Designing a minibinder against a HAD family hydrolase

The target is a HAD family hydrolase: MTNASSDTERNIFFDVDYTLLGVDGSLRPLAREILQRLVDDGHQLYIWSGNGIRWRDIRKHDLESLVIDCIEKPVSDYVNAVAIMDVKPDLVVDDDLEIVAALGGVWARTYYFPNSRDTGMEDIYRVIQEWAQHGLSDDPQFRAPSRSL

We start from this 63-residue minibinder: MKPLSPELQKALAKASKDARKLAAEYGSDPFDEFKAIVEEQLSPIATEEEKEQLYEAFEKSLQ

Predicted complex (target, then binder):
């Protein structure tokens, strides 16, 4: 039984390259901690990538217990492609604005190379929390989907 | 001059795209956005000569 607030379980799809991993395959600061917090909050986490099924990278970084599945990302026409998927994102986290604007989500700052001062995962978490509580966020990184399905 | 490393070439392509999108989204100067990315994200692994190559490549792409 849920309250009228942010208790609703939701599907969150994370991109891999430039979102969780840098150019050299290094894991973004606090990625594991923030993904764990999202799971603890009741979210369902999925990984998707245009570079195939990324279980190897997820296991390499000890993230497999935090994610439900790794799937292939559509290459284009995101709204129509998602409409026929078995599991659909409620929110996407991606450095590519086109997919975020199409599907609704967080436009993550690109993570290039190891940087201990990077705050990207913390910013992502804050925006997701606002979205989970209110259905949207006023943060400039947040995008509502371009249209309803 | 020496070509940029494969990793810096990937970073240049990605940073160029990001800078243009940020500039369009926020109404800012794309070169200022690019410079911020280079100085914040790439400076620890790029030499001053490599940074100059990055700046020249991006500035040329705006012409």
């Amino acid at each position: 039984m849920t309250n009228a607030s942010s208790d609703t379980e939701r599907n969150i799809f994370f991109d891999v390259d430039y979102t969780l991993l840098g150019v050299d395959g290094s894991l973004r600061p606090l990625a594991r901690e923030i993904l764990q917090r999202l799971v603890d909050d009741g979210h369902q986490l999925y990984i998707w990538s245009g570079n195939g099924i990324r279980w190897r990278d997820i296991r390499k970084h000890d993230l497999e217990s935090l994610v439900i599945d790794c799937i292939e990302k559509p290459v284009s026409d995101y709204v129509n492609a998602v409409a026929i998927m078995d599991v659909k994102p409620d929110l996407v986290v991606d450095d590519d604005l086109e997919i975020v604007a199409a599907l609704g989500g967080v436009w993550a700052r690109t993570y290039y190379f190891p940087n201990s001062r990077d705050t990207g995962m913390e910013d992502i978490y804050r925006v997701i929390q606002e979205w989970a509580q209110h259905g949207l966020s006023d943060d400039p990184q947040f995008r509502a989907p371009s249209r309803s399905l | 001059m020496k070509p940029l490393s494969p990793e810096l070439q990937k970073a240049l392509a990605k940073a160029s795209k990001d800078a243009r999108k940020l500039a369009a989204e926020y109404g800012s100067d794309p070169f200022d956005e690019f410079k911020a990315i280079v100085e914040e994200q790439l400076s620890p692994i790029a030499t001053e000569e490599e940074k100059e190559q990055l700046y020249e490549a991006f500035e040329k792409s705006l012409q």

Nothing here comes from an assay; the structures and all effects on binding are a model's predictions.

Our first step is K14M, in the binder's first helix, and it scores below the starting design, our reference. Binder K14 lies against the target's Y18, T110 and Y112 and forms a salt bridge with its D95. Methionine keeps a long, flexible chain but drops the charge, and the model cannot place this variant with confidence. We keep the reference until a variant scores above it.

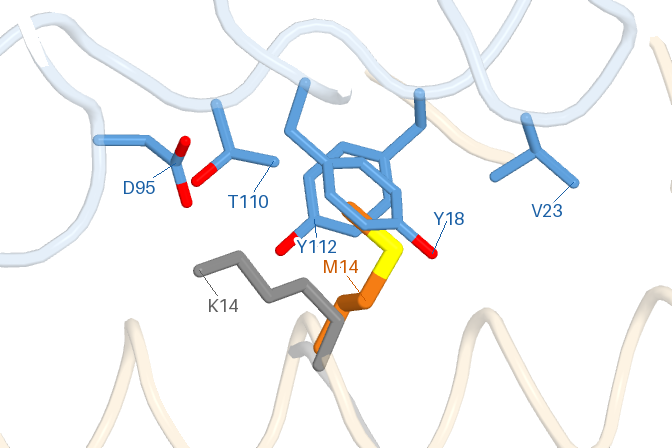
K14M is shown with target Y18, V23, D95, T110 and Y112, with the old side chain gray, the new one orange and the target's residues blue. Each close-up shows one of several predicted models, with close polar atoms joined by dashes; the text goes by what most predictions agree on, which may be fewer bonds.

Next door, we try A15V, and predicted binding is reduced. Binder A15 rests against target Y112 and hydrogen-bonds to it through the backbone. The variant has no reliable pose, but a branch so near the backbone may crowd that close approach.

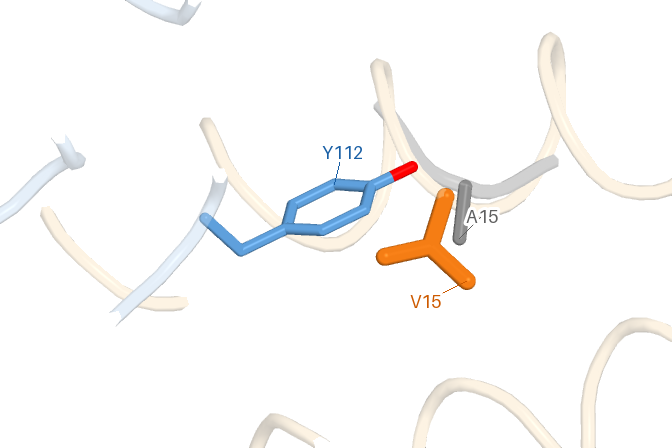
A15V is shown beside target Y112.

With K14R, the design scores below the reference. Arginine keeps the positive charge that pairs with target D95, yet no convincing complex emerges. Charge alone apparently does not satisfy this position, and the broader tip may fit poorly by the target's tyrosines.

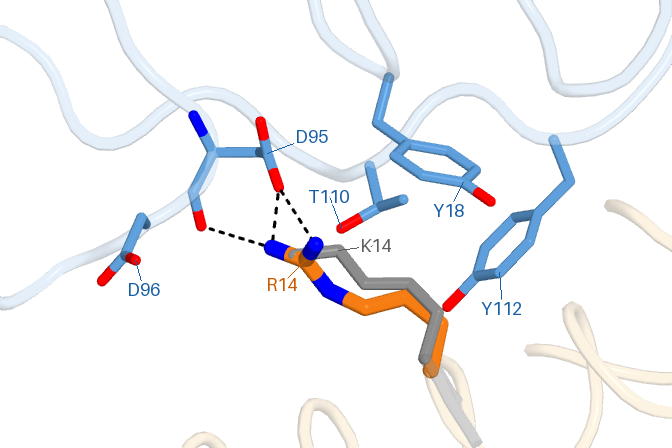
K14R appears with target Y18, D95, D96, T110 and Y112.

A15M leaves predicted binding about the same. Methionine still touches target Y112, though the backbone hydrogen bond goes. Elsewhere, binder K14 and D18 lose their contacts with target T110, and binder E25 loses its salt bridge to target R143. Perhaps the longer chain's packing offsets those losses. We stay with alanine.

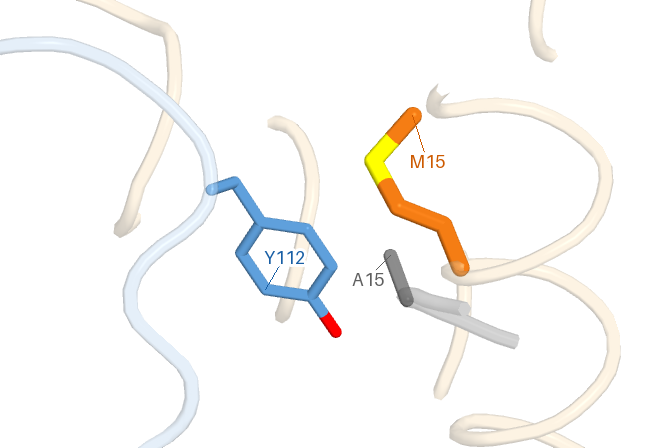
A15M is drawn next to target Y112.

K10L, earlier in the first helix, is expected to reduce affinity. Binder K10 only grazes target Y18, and with leucine the binder's placement becomes uncertain. So faint a contact does not explain the result.

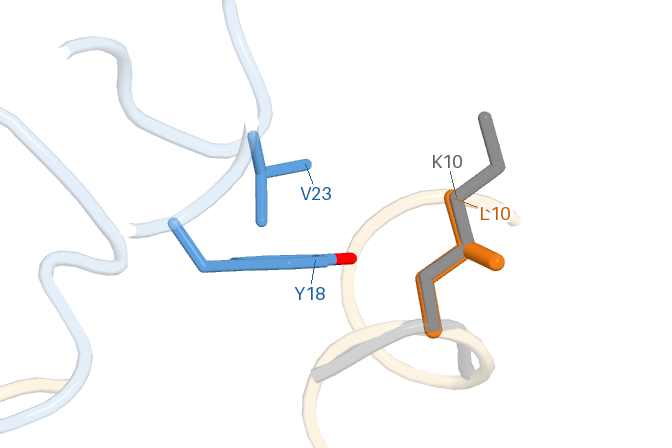
K10L is shown with target Y18 and V23.

In the second helix we try E40Q, which scores below the reference. Binder E40 hardly reaches target N115, and replacing its acid with a neutral amide leaves no dependable pose. Again, the contacts offer no clear reason.

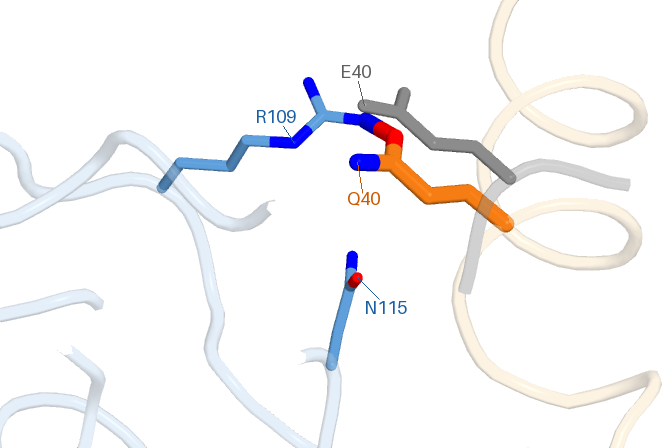
E40Q appears with target R109 and N115.

Back in the first helix, the change is D18G, and predicted binding is reduced. Binder D18 hydrogen-bonds to target T110 and Y112, both of which carry hydroxyl groups well suited to a carboxylate. Glycine removes that side chain and tends to loosen a helix, and either effect could explain why the model finds no settled arrangement.

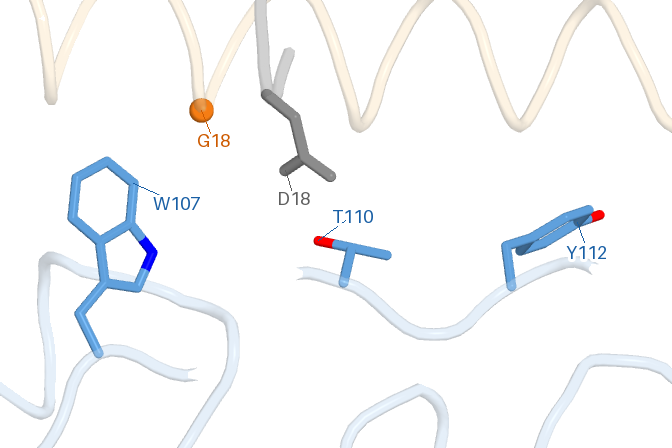
D18G is drawn with target W107, T110 and Y112.

The next step, K14A, scores below the reference. Alanine cannot make lysine's salt bridge to target D95, and its methyl group is probably too short to cover target Y18 and Y112. The modelled complex is too uncertain to confirm this.

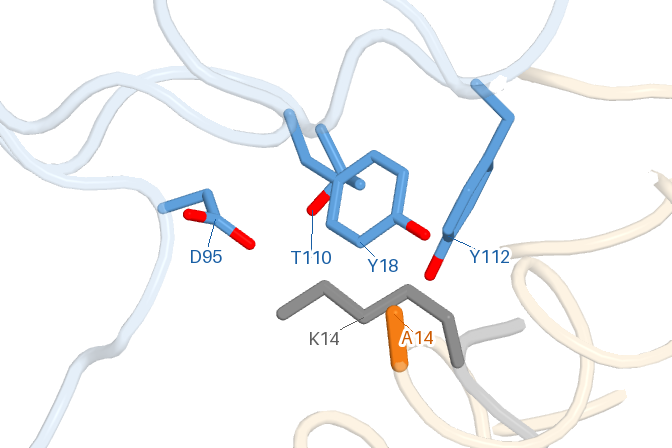
K14A is shown with target Y18, D95, T110 and Y112.

At the same position we try K14V, and predicted binding is greatly improved. Valine keeps the packing against target Y18 and Y112 while giving up target T110 and the D95 salt bridge, and binder E7 loses touch with target V23. Why valine, when methionine, arginine and alanine all fall short? A plausible reading is shape: a compact, branched, nonpolar group fits against the two rings better than a long chain or a lone methyl. The V14 design becomes the reference.

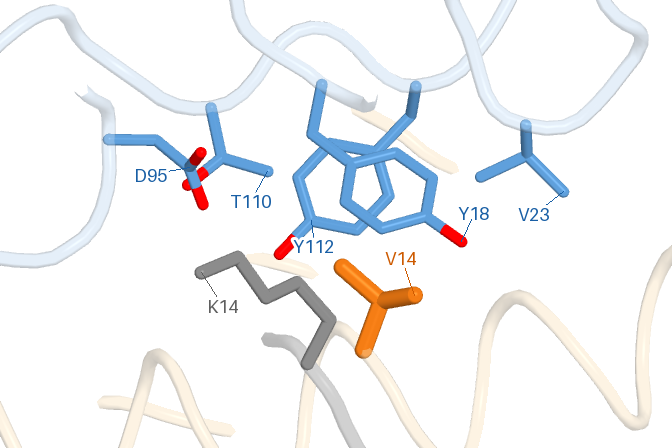
K14V appears with target Y18, V23, D95, T110 and Y112.

To that design we add Q41H, in the second helix, and it scores far above the reference. Both glutamine and histidine lie against target Y112, so the partner is the same and the contacts alone do not explain the gain. Histidine's flat, rigid ring may meet the tyrosine more snugly than a flexible amide chain. We carry H41 forward with V14.

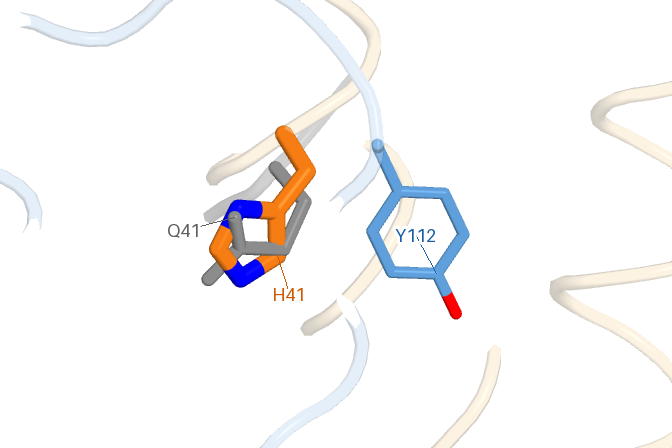
Q41H is shown beside target Y112.

A15L, in the first helix, is expected to reduce affinity sharply. Binder A15 still sits against target Y112, and the leucine variant cannot be placed reliably. Since methionine was tolerated earlier and valine was not, the trouble may be branching more than size, as an unbranched chain can bend aside.

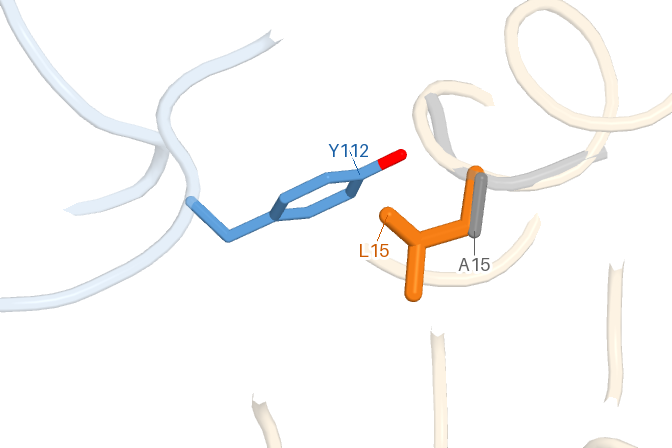
A15L is drawn next to target Y112.

One helical turn back, A11I scores far below the reference. Binder A11 lies against target F113, and isoleucine yields no trustworthy pose. If the ring already sits within reach of a methyl group, a bulky replacement probably pushes the surfaces apart.

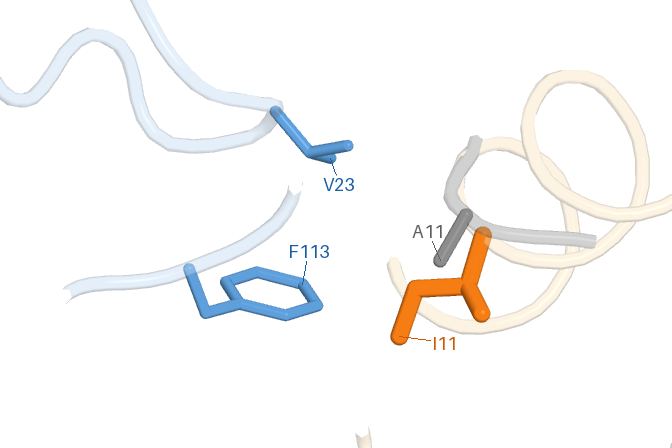
A11I appears with target V23 and F113.

Now take L42Y, in the second helix: predicted binding is greatly reduced. Binder L42 touches both Y112 and F113 of the target, offering a nonpolar surface to the neighbouring rings. With tyrosine the binding arrangement is unresolved, and I suspect its larger ring and polar hydroxyl do not fit that space.

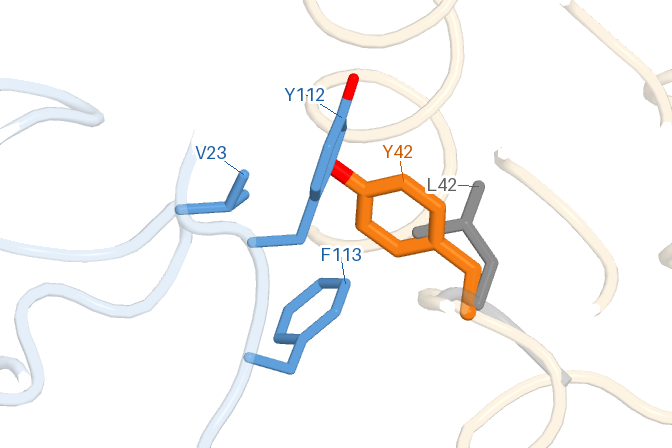
L42Y is shown with target V23, Y112 and F113.

K21Q, in the first helix, is expected to enhance affinity. Lysine makes a salt bridge with target D96. Glutamine hydrogen-bonds to D96 instead, and also packs against target L97 and hydrogen-bonds to its backbone. An amide can both donate and accept hydrogen bonds, which may suit this spot better than a positive charge. A close approach of like charges, binder E7 and target D24, also disappears. Q21 joins V14 and H41 in the reference.

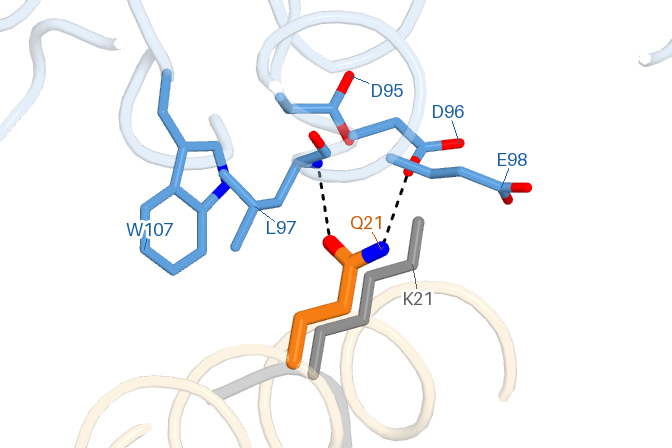
K21Q is drawn with target D95, D96, L97, E98 and W107.

With A11S, predicted binding is essentially unchanged. Where alanine rests on target F113, serine only brushes target V23, Y112 and F113, and binder K10 loses its packing against target Y18. Set beside isoleucine, this suggests that small size is what matters most here. The reference keeps A11.

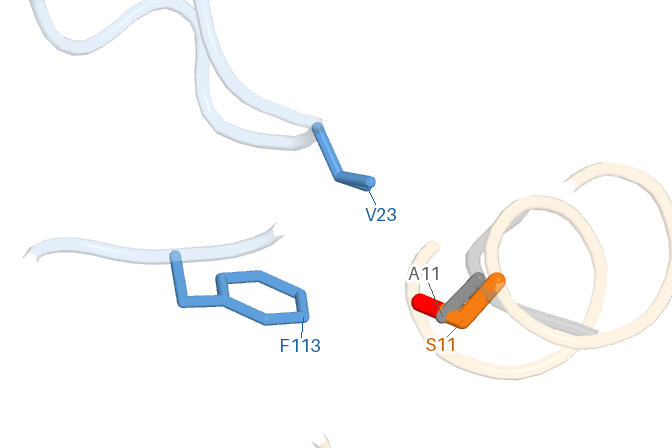
A11S appears with target V23 and F113.

In the second helix, I37E scores far below the reference. Binder I37 gives target Y112 a nonpolar surface to lean on, and the glutamate variant has no well-defined pose. The likely cost is losing that packing while putting a charge where it would be partly shielded from water.

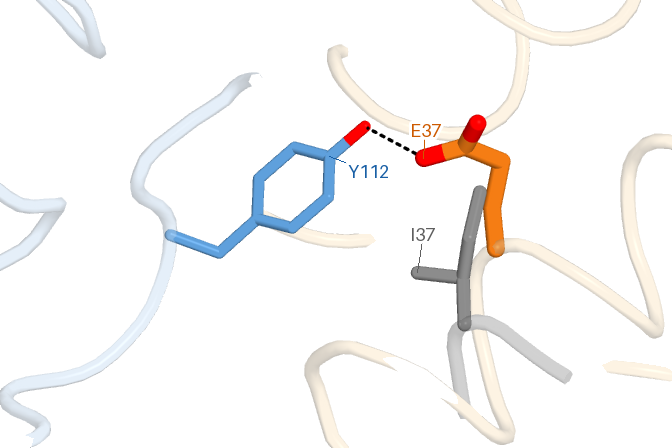
I37E is shown beside target Y112.

Y26A, late in the first helix, scores about level with the reference. Binder Y26 touches target W107, whereas alanine makes no lasting contact with the target. Binder Q21 picks up a contact with W107, which may compensate. The tyrosine looks dispensable, but with no gain from removing it, it stays.

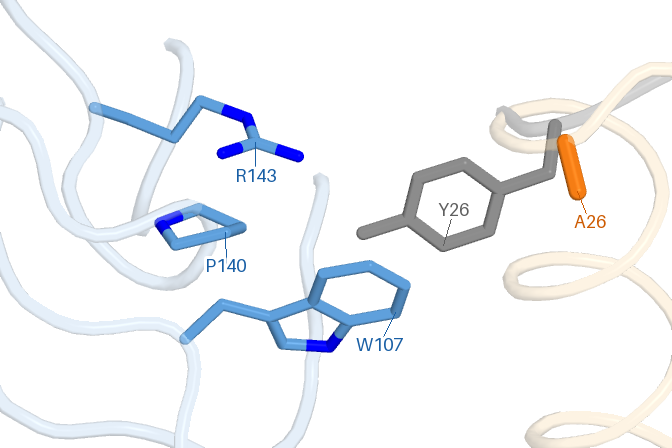
Y26A is drawn with target W107, P140 and R143.

We return to position 10 with K10A, and predicted binding holds steady. In the current reference, binder K10 lies along target Y18 and V23, while alanine just skims V23. That packing therefore seems to contribute little, and the reference stands.

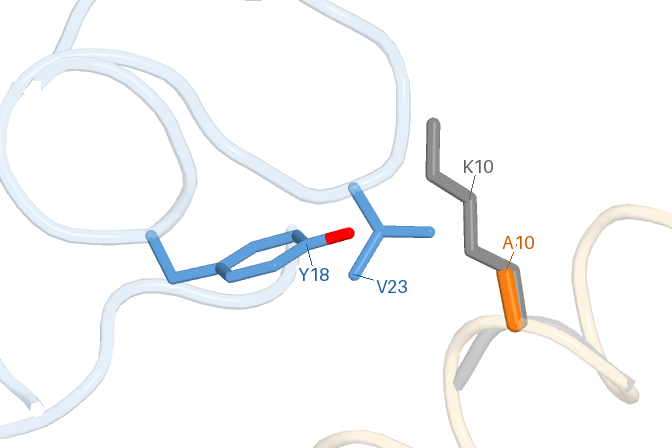
K10A appears with target Y18 and V23.

Reversing the charge with K10E also leaves predicted binding about the same. Glutamate keeps the packing against target Y18 and V23 and adds a hydrogen bond to Y18, perhaps merely replacing one to water. The position looks tolerant here, which leaves leucine's result in the starting design unexplained. We keep K10.

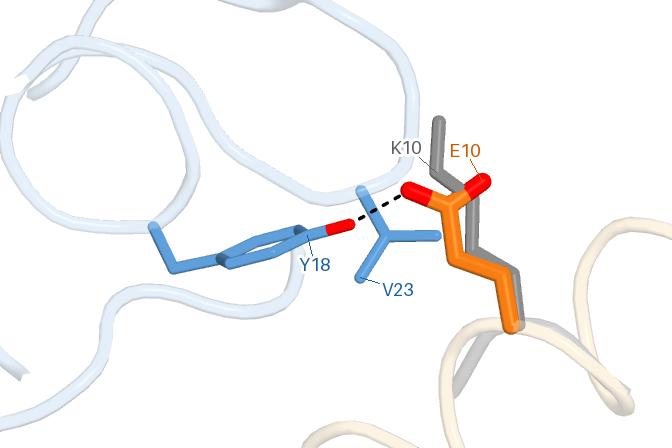
K10E is shown with target Y18 and V23.

The best design overall carries K14V, K21Q and Q41H, scores far above the start and has a confidently predicted interface. Here is its sequence: MKPLSPELQKALAVASKDARQLAAEYGSDPFDEFKAIVEEHLSPIATEEEKEQLYEAFEKSLQ

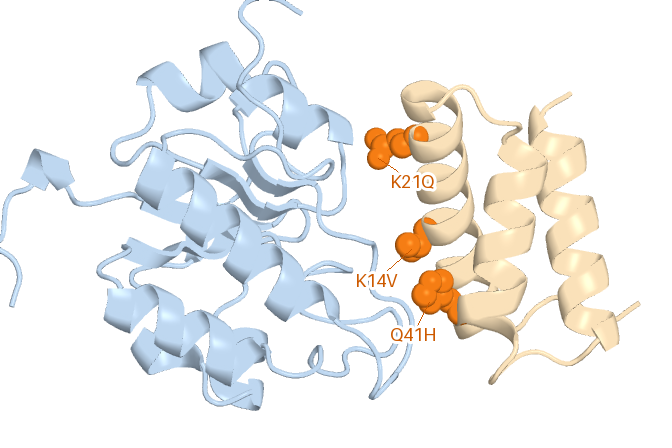
The whole final complex is shown with the target pale blue, the binder pale orange and the side chains from K14V, K21Q and Q41H as orange spheres.

So what does this target want from a binder? The predictions favor a close fit around its loop residues Y112 and F113, supplied by both binder helices. They prefer valine at binder position 14, against target Y18 and Y112, and histidine at 41, also against Y112. They favor keeping nonpolar I37 and L42 on the binder, a small residue at 11, and alanine at 15, where flexible methionine is tolerated.

Beside that aromatic patch, the predictions favor hydrogen bonds, from binder D18 to target T110 and Y112, and from binder Q21 to target D96 and the backbone of L97. Binder K17, L22, E25 and I45 also meet the target in the model, though no step tests them, while positions 10 and 26 allow some freedom.

The changes to avoid, on these predictions, are branched bulk at binder positions 11 and 15, a long chain or alanine at 14, glycine at 18, an acid at 37 and tyrosine at 42, along with the less understood K10L and E40Q. At positions 14 and 21 alike, the predictions favor a well-fitted neutral side chain over a lysine's salt bridge.